Engineer: What is the most distinctive residue of this site?

Analyst: An exposed tyrosine on a strand of the target, an arrestin-like N-terminal domain-containing protein from the Terrabacteria group. All structures and binding effects here are computed and would need confirming by experiment.

Engineer: The target is: MARADIRITLRDQPEGEDLLAFHPGEVVQGYVEILPHEDLQCRHVFARLRWQTEGRGDRDEGVGIEQDLFQGKLQSGLSRMFSFHLVVPDQPWSYAGHYVSIVWALEAMIDLPWSRDLRERMPVVIAPAWR

The starting nanobody, numbered sequentially, is: QVQLVESGGGSVQAGGSLRLSCAASGRTSSIDVMAWFRQAPGKERENVAVINLKTGRTYYAESVKGRFTISRDNAKNTVYLQMNSLKPEDTAVYYCAAWVFQPGDLSKPTTYNYWGQGTQVTVSS

Structure prediction before any mutation:
């Protein structure tokens, strides 16, 4: 059983389940909903845009931007909701290459002392603006 | 601009029930979340319940969970708070609030953009 249910909701999410695309400088708005199944002493609760490489060769990853939403106790059985406002970074852009791809995700992360962090991810695409 | 008007407050005996209403008007399509807060004399305003108008999901303060129910009628732009099994400690001015996407913890009053005037609820033992 998961230690908490975590949901990410975007304000302007399109109908369907298509991969969401954003351009540098856009603002990704939404909220994280957390239902703990036990008391959680959180060092941080983050909303963040993360990237990583996929494919052959060395793995690389980074946090493009993050927002610290909460520090403290999340009480078992009591749902919490935190909004986020993330400005999409200039780089790296999403990239589907022959050998290496760059992929982005919107992540909600509960940073816990003395145990594994809790995470929920939503894939996204960051691409240059078109005319 | 959004305007919120609460109604339904009053006095009841402990164990009784009340239903509060909050009618929203103006540019209501921009509202994503509505909430009820309450403030007892000498205390800070505290969150009671939250409803996400887009998803229908609801959230409650521990002190009211299982007794209060927040609900919506989107056709009427109205949110309700059904308060059952009322206790004297529920006595407060109850406020409706609306959130139009700004950063923050939605359990905190400073996160909300628009507020109603408040309606008094008094529970006698």
């Amino acid at each position: 059983m998961a230690r908490a249910d975590i949901r990410i909701t975007l304000r302007d999410q399109p109908e369907g389940e298509d991969l969401l695309a954003f351009h540098p400088g856009e603002v990704v708005q939404g909220y994280v909903e957390i239902l703990p199944h036990e008391d959680l002493q959180c060092r941080h609760v983050f909303a963040r845009l993360r990237w990583q490489t996929e494919g052959r060769g060395d793995r690389d990853e980074g946090v493009g931007i993050e927002q610290d939403l909460f520090q403290g106790k999340l009480q078992s059985g009591l749902s919490r909701m935190f909004s986020f406002h993330l400005v999409v970074p200039d780089q790296p852009w999403s990239y589907a290459g022959h050998y290496v791809s760059i992929v982005w995700a919107l992540e909600a992360m509960i940073d816990l002392p003395w145990s594994r962090d809790l995470r929920e991810r939503m894939p996204v695409v960051i691409a240059p603006a078109w005319r | 601009q959004v305007q919120l008007v609460e109604s339904g407050g009053g006095s009841v005996q402990a164990g009784g029930s009340l239903r509060l209403s909050c009618a929203a008007s103006g540019r209501t399509s921009s509202i994503d979340v509505m909430a009820w807060f309450r403030q007892a004399p000498g205390k800070e305003r505290e969150n009671v319940a939250v409803i996400n108008l887009k998803t229908g999901r609801t959230y409650y303060a521990e002190s009211v969970k299982g007794r209060f129910t927040i609900s919506r009628d989107n056709a009427k732009n109205t949110v309700y708070l059904q308060m059952n099994s009322l206790k004297p400690e529920d006595t407060a001015v109850y406020y409706c609030a609306a959130w139009v996407f700004q950063p923050g913890d939605l359990s905190k009053p400073t996160t909300y953009n628009y507020w109603g005037q408040g309606t008094q609820v008094t529970v006698s033992s």

If I change its CDR2 Asn52 to Asp and CDR3 Leu106 to Phe, does binding go down?

Analyst: Yes, it is predicted to drop. Asn52 hydrogen-bonds to that tyrosine, target Tyr31, while Leu106 lies against target Met81 and pairs with its backbone. The mutant has no reliable pose, so neither replacement can be singled out.

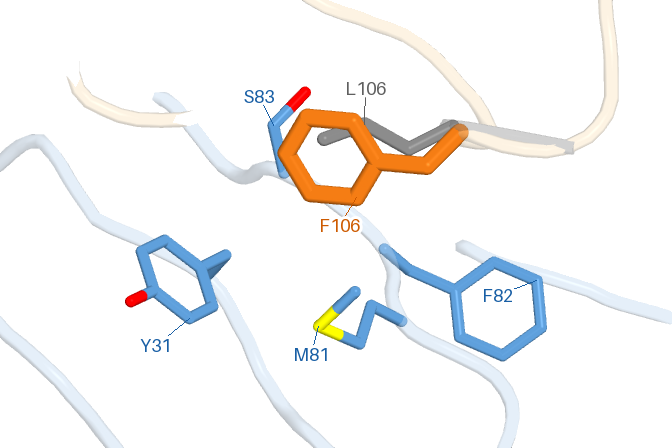
Leu106 to Phe near target Tyr31 and Met81, with the old side chain gray, the new one orange and target residues blue. The close-ups each come from a single predicted structure, whose polar contacts are dashed; a bond that most other predictions lack is treated as absent in the text.

Engineer: True or false: changing CDR1 Val33 to Ile and CDR3 Asp105 to Tyr loosens binding.

Analyst: True, as predicted. Val33 touches target Met81, and Asp105 forms a salt bridge with target Arg80. Tyrosine cannot supply that charge, which may matter, but the mutant's placement is uncertain.

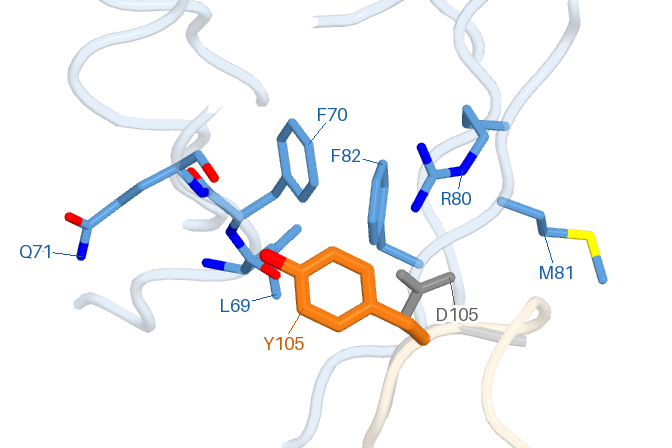
Asp105 to Tyr, overlaid on the earlier pose, near target Arg80 and Phe82.

Engineer: Does Asn52 to Arg alone compromise recognition?

Analyst: Yes, predicted recognition suffers, and no clear pose emerges. My inference is that a small neutral side chain suits this spot beside target Tyr31 better than a long charged one.

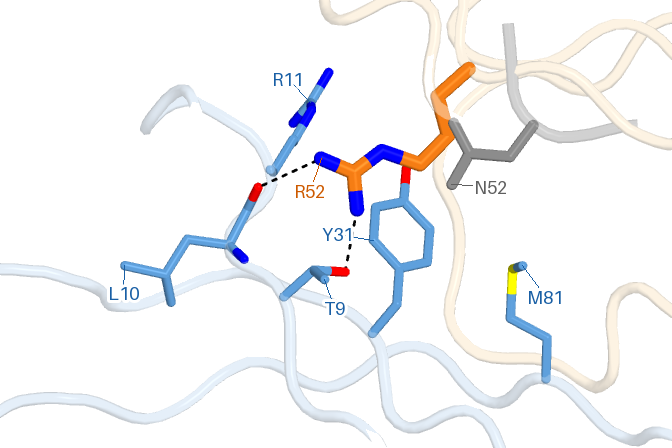
Asn52 to Arg near target Arg11, Tyr31 and Met81.

Engineer: Would a mutant with CDR3 Phe101 to Leu outcompete the running best?

Analyst: No, it is expected to lose. Phe101 spreads over target Arg11, Gln29, Gly30 and Tyr31. The mutant cannot be placed with confidence; perhaps leucine lacks the broad, flat face this patch needs.

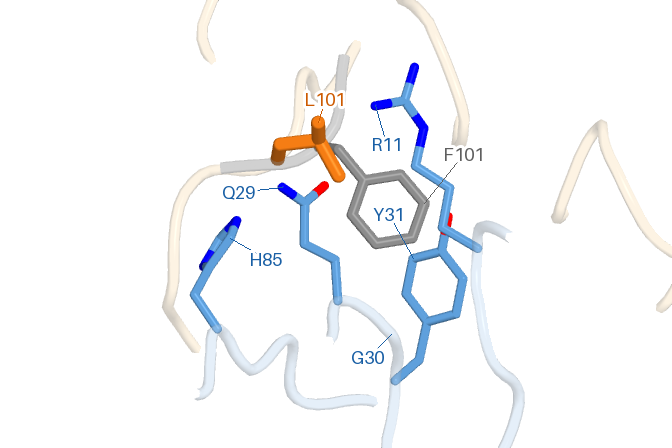
Phe101 to Leu near target Arg11, Gln29, Gly30 and Tyr31.

Engineer: If I combine Asp32 to Gly, Arg57 to Lys, Tyr59 to Arg and Leu106 to Arg, does binding fall?

Analyst: Yes, sharply in the prediction, leaving no dependable pose. CDR1 Asp32 pairs with target Arg11, and CDR2 Arg57 and Tyr59 engage target Glu33. Added positive charge may suit this arginine-bearing surface poorly.

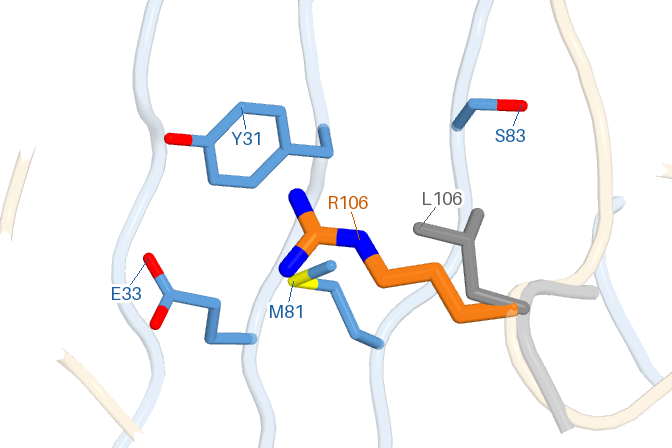
Leu106 to Arg, overlaid on the earlier pose, near target Tyr31 and Met81.

Engineer: True or false: Ser30 to Leu, Asp32 to Tyr, Val33 to Leu and Asp105 to Met together weaken binding.

Analyst: True; predicted binding is far weaker. Ser30 only grazes target Arg11, but losing both aspartates forfeits the salt bridges to target Arg11 and Arg80. That is a plausible cause, though the new pose is unresolved.

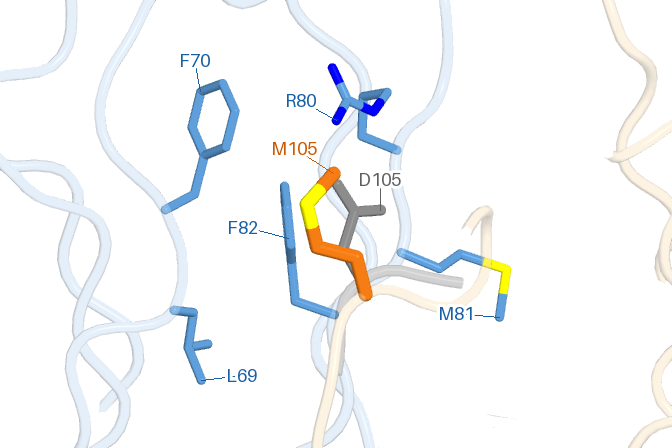
Asp105 to Met near target Arg80 and Phe82.

Engineer: Does CDR3 Trp99 to Phe compromise recognition?

Analyst: No, predicted recognition improves greatly. Trp99 touches target Tyr31 and Ser83. Phe99 keeps only Tyr31, while the binder's Phe101 gains target Ser83 and Phe84. The smaller ring probably lets its neighbour settle in. This becomes the running best.

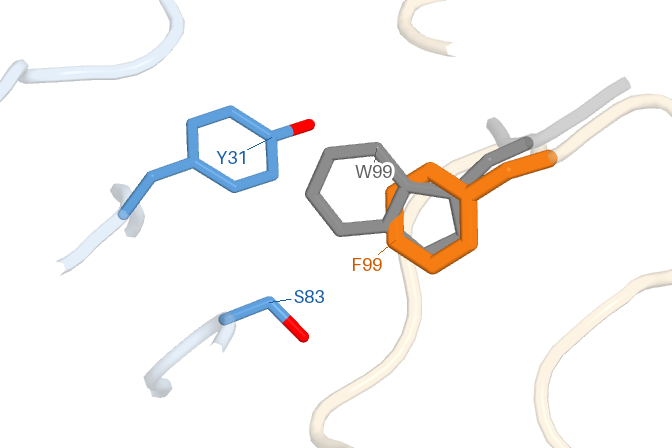
Trp99 to Phe beside target Tyr31 and Ser83.

Engineer: Would Val33 to Ala with Tyr59 to Trp outcompete it?

Analyst: Yes, it is expected to, and both carry forward. Ala33 lets go of target Met81. Trp59 rests on target Glu33, Ser79 and Met81, without tyrosine's hydrogen bond to Glu33. Elsewhere, binder Asn52 reaches the backbone of target Arg11, and binder Thr55 meets target Asp12 and Gln13, although other hydrogen bonds disappear. CDR2 may sit better, but neither replacement is isolated.

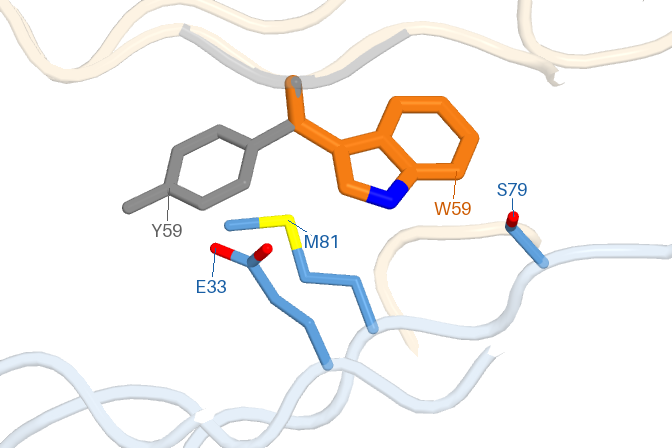
Tyr59 to Trp near target Glu33, Ser79 and Met81, with the old binder overlaid on the new pose.

Engineer: If I introduce Phe101 to Ser and Pro103 to Leu, does binding go down?

Analyst: Yes, the predicted drop is large, with no convincing pose. The ring covering target Arg11, Gln29 and Tyr31 goes, as does the proline against target His85. This fits a need for Phe101, though losing proline's rigidity could contribute.

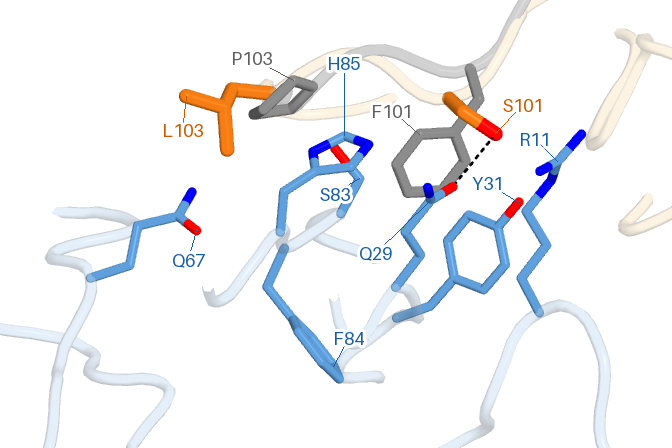
Phe101 to Ser and Pro103 to Leu near target Arg11, Tyr31 and His85.

Engineer: True or false: Lys54 to Arg, Thr55 to Leu, Trp59 to Ile and Thr110 to Glu together loosen binding.

Analyst: False; predicted binding tightens, making this the running best. Lys54 merely touches target Asp12, whereas Arg54 forms a salt bridge with it and hydrogen-bonds to the backbone of target Arg11, despite their like charges. Leu55 trades the target's Asp12 loop for Thr9 and Tyr31, whose ring suits a hydrophobic partner. Ile59 retains only target Ser79, and position 110 has no lasting contact either way. The credit belongs to the set.

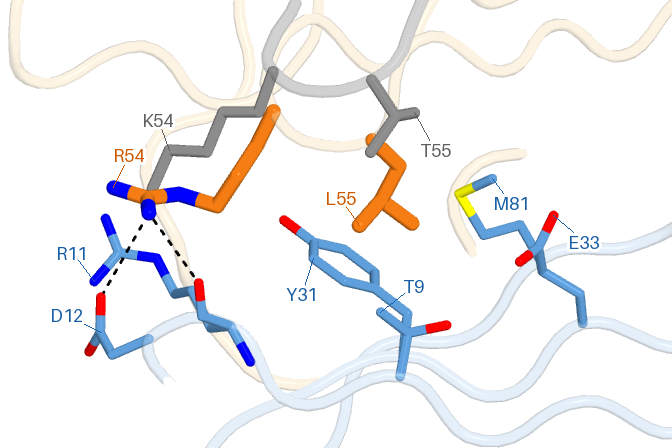
Thr55 to Leu and Lys54 to Arg near target Thr9, Arg11, Asp12 and Tyr31, with the old binder overlaid on the new pose.

Engineer: Does Arg57 to Ser with CDR3 Gly104 to Asp compromise recognition?

Analyst: Yes, according to the prediction. Ser57 hydrogen-bonds to target Arg7 and Glu33 but gives up arginine's salt bridge to Glu33. Asp104 keeps glycine's backbone bonds to target Ser83, yet binder Phe101 loses target Gly30, and binder Ser107 loses target Arg80. Either replacement could be responsible.

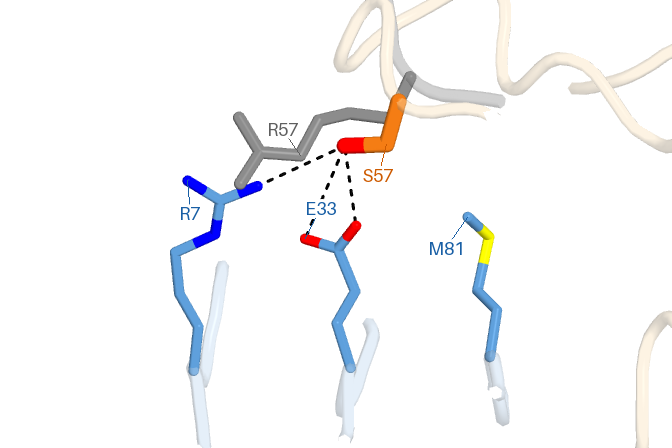
Arg57 to Ser near target Arg7 and Glu33.

Engineer: Would Leu106 to Phe, now alone, outcompete the running best?

Analyst: Probably not; predictions have them evenly matched, so leucine stays. Phe106 preserves contact with target Tyr31, Met81 and Phe82 and adds Ser83. Meanwhile binder Phe99 slips off target Tyr31, and binder Asp32 stops packing against target Arg11, perhaps cancelling the gain.

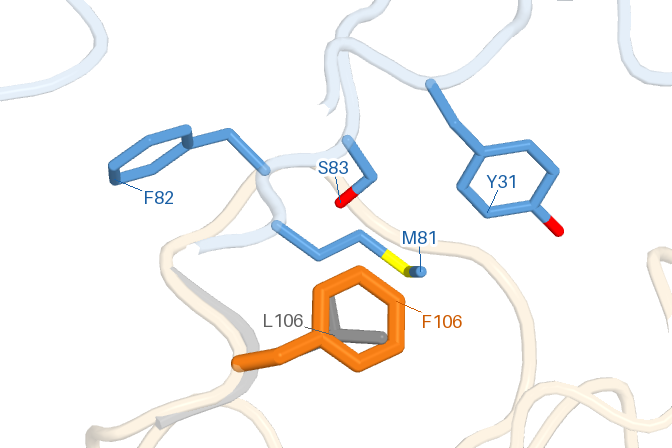
Leu106 to Phe among target Tyr31, Met81, Phe82 and Ser83.

Engineer: If I introduce just Gly104 to Val, does binding drop?

Analyst: Yes, predicted binding falls steeply. The backbone bonds to target Ser83 survive, but binder Phe99 loses target Tyr31, and binder Phe101 loses target Gly30 and Phe84. I infer that a side chain here disturbs the loop shape that seats both rings.

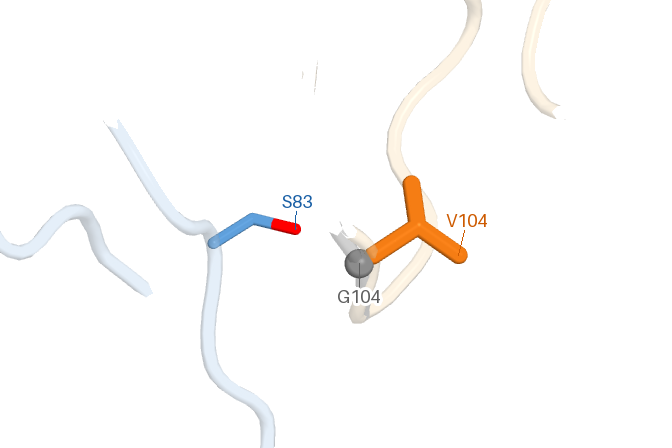
Gly104 to Val beside target Ser83.

Engineer: True or false: Asp32 to Glu, Phe99 to Glu, Gly104 to Leu and Leu106 to Ile together weaken binding.

Analyst: True, by a wide predicted margin. Glu32 preserves aspartate's contacts, but Glu99 leaves target Tyr31, and Ile106 holds target Met81 without Tyr31 or Phe82. Leu104 bonds less fully to target Ser83. Uncovering the tyrosine and replacing the glycine could both hurt.

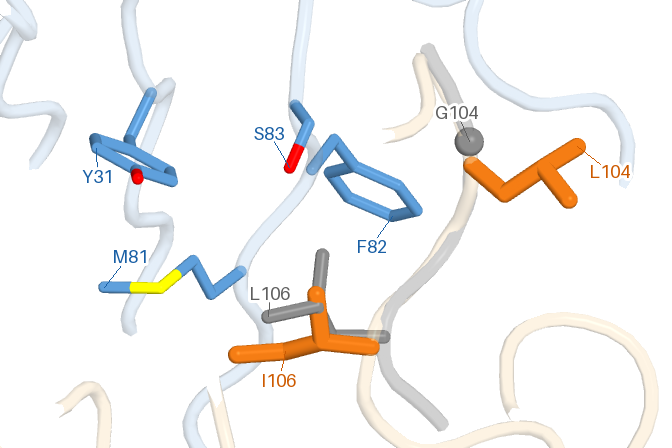
Leu106 to Ile and Gly104 to Leu near target Tyr31, Met81, Phe82 and Ser83.

Engineer: Does Arg54 to Lys with Gln102 to Arg compromise recognition?

Analyst: No, predicted recognition is about the same, and neither is kept. Lys54 gives up target Arg11 and Asp12, while Arg102 retains glutamine's backbone bond to target Ser83. The Arg54 salt bridge may therefore be dispensable, unless Arg102 compensates.

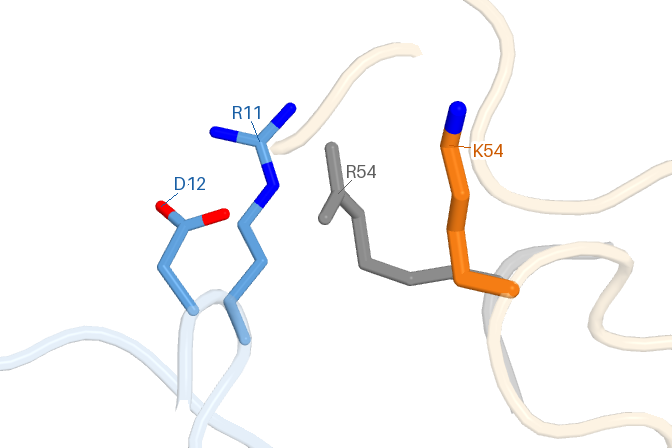
Arg54 to Lys near target Arg11 and Asp12.

Engineer: Would Leu55 to Trp, Ile59 to Leu, Pro103 to Tyr and Asp105 to Ser outcompete the running best?

Analyst: No, that mutant is expected to lose heavily. The original residues meet target Thr9 and Tyr31, Ser79, His85 and Arg80, respectively. Without a trustworthy new pose, the contacts cannot say which replacement costs most.

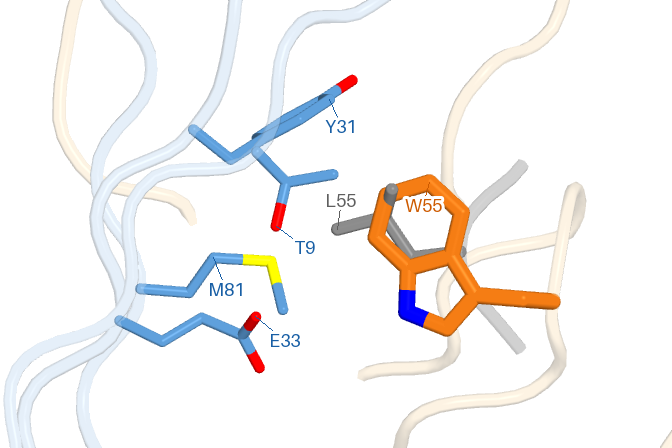
Leu55 to Trp, overlaid on the earlier pose, near target Thr9 and Tyr31.

Engineer: Which design is best overall?

Analyst: The one carrying Ala33, Arg54, Leu55, Ile59, Phe99 and Glu110. It has a confidently modelled interface and is predicted to bind far better than the start.

Its sequence is: QVQLVESGGGSVQAGGSLRLSCAASGRTSSIDAMAWFRQAPGKERENVAVINLRLGRTIYAESVKGRFTISRDNAKNTVYLQMNSLKPEDTAVYYCAAFVFQPGDLSKPETYNYWGQGTQVTVSS

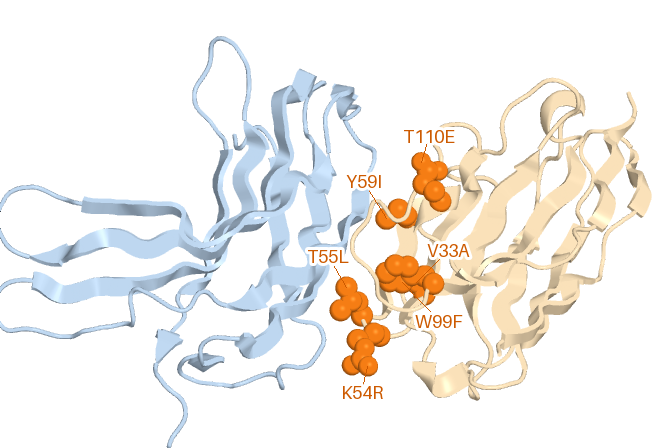
The whole final complex, with the target pale blue, the binder pale orange and side chains that differ from the start as orange spheres.

Engineer: So what does this target want from a binder?

Analyst: The predictions favor hydrophobic cover around target Tyr31, from binder Phe99, Phe101, Leu55 and leucine or phenylalanine at 106. They favor CDR3 pairing its backbone with target Met81 and Ser83, with glycine at 104. Around that core, binder Asp32, Asp105 and Arg57 complement target Arg11, Arg80 and Glu33, though none is tested alone.

They argue against tryptophan at 99, a smaller side chain at 101, arginine at 52 and bulk at 104, and more tentatively against removing those aspartates. An added contact is worth little if it unseats the rings around Tyr31.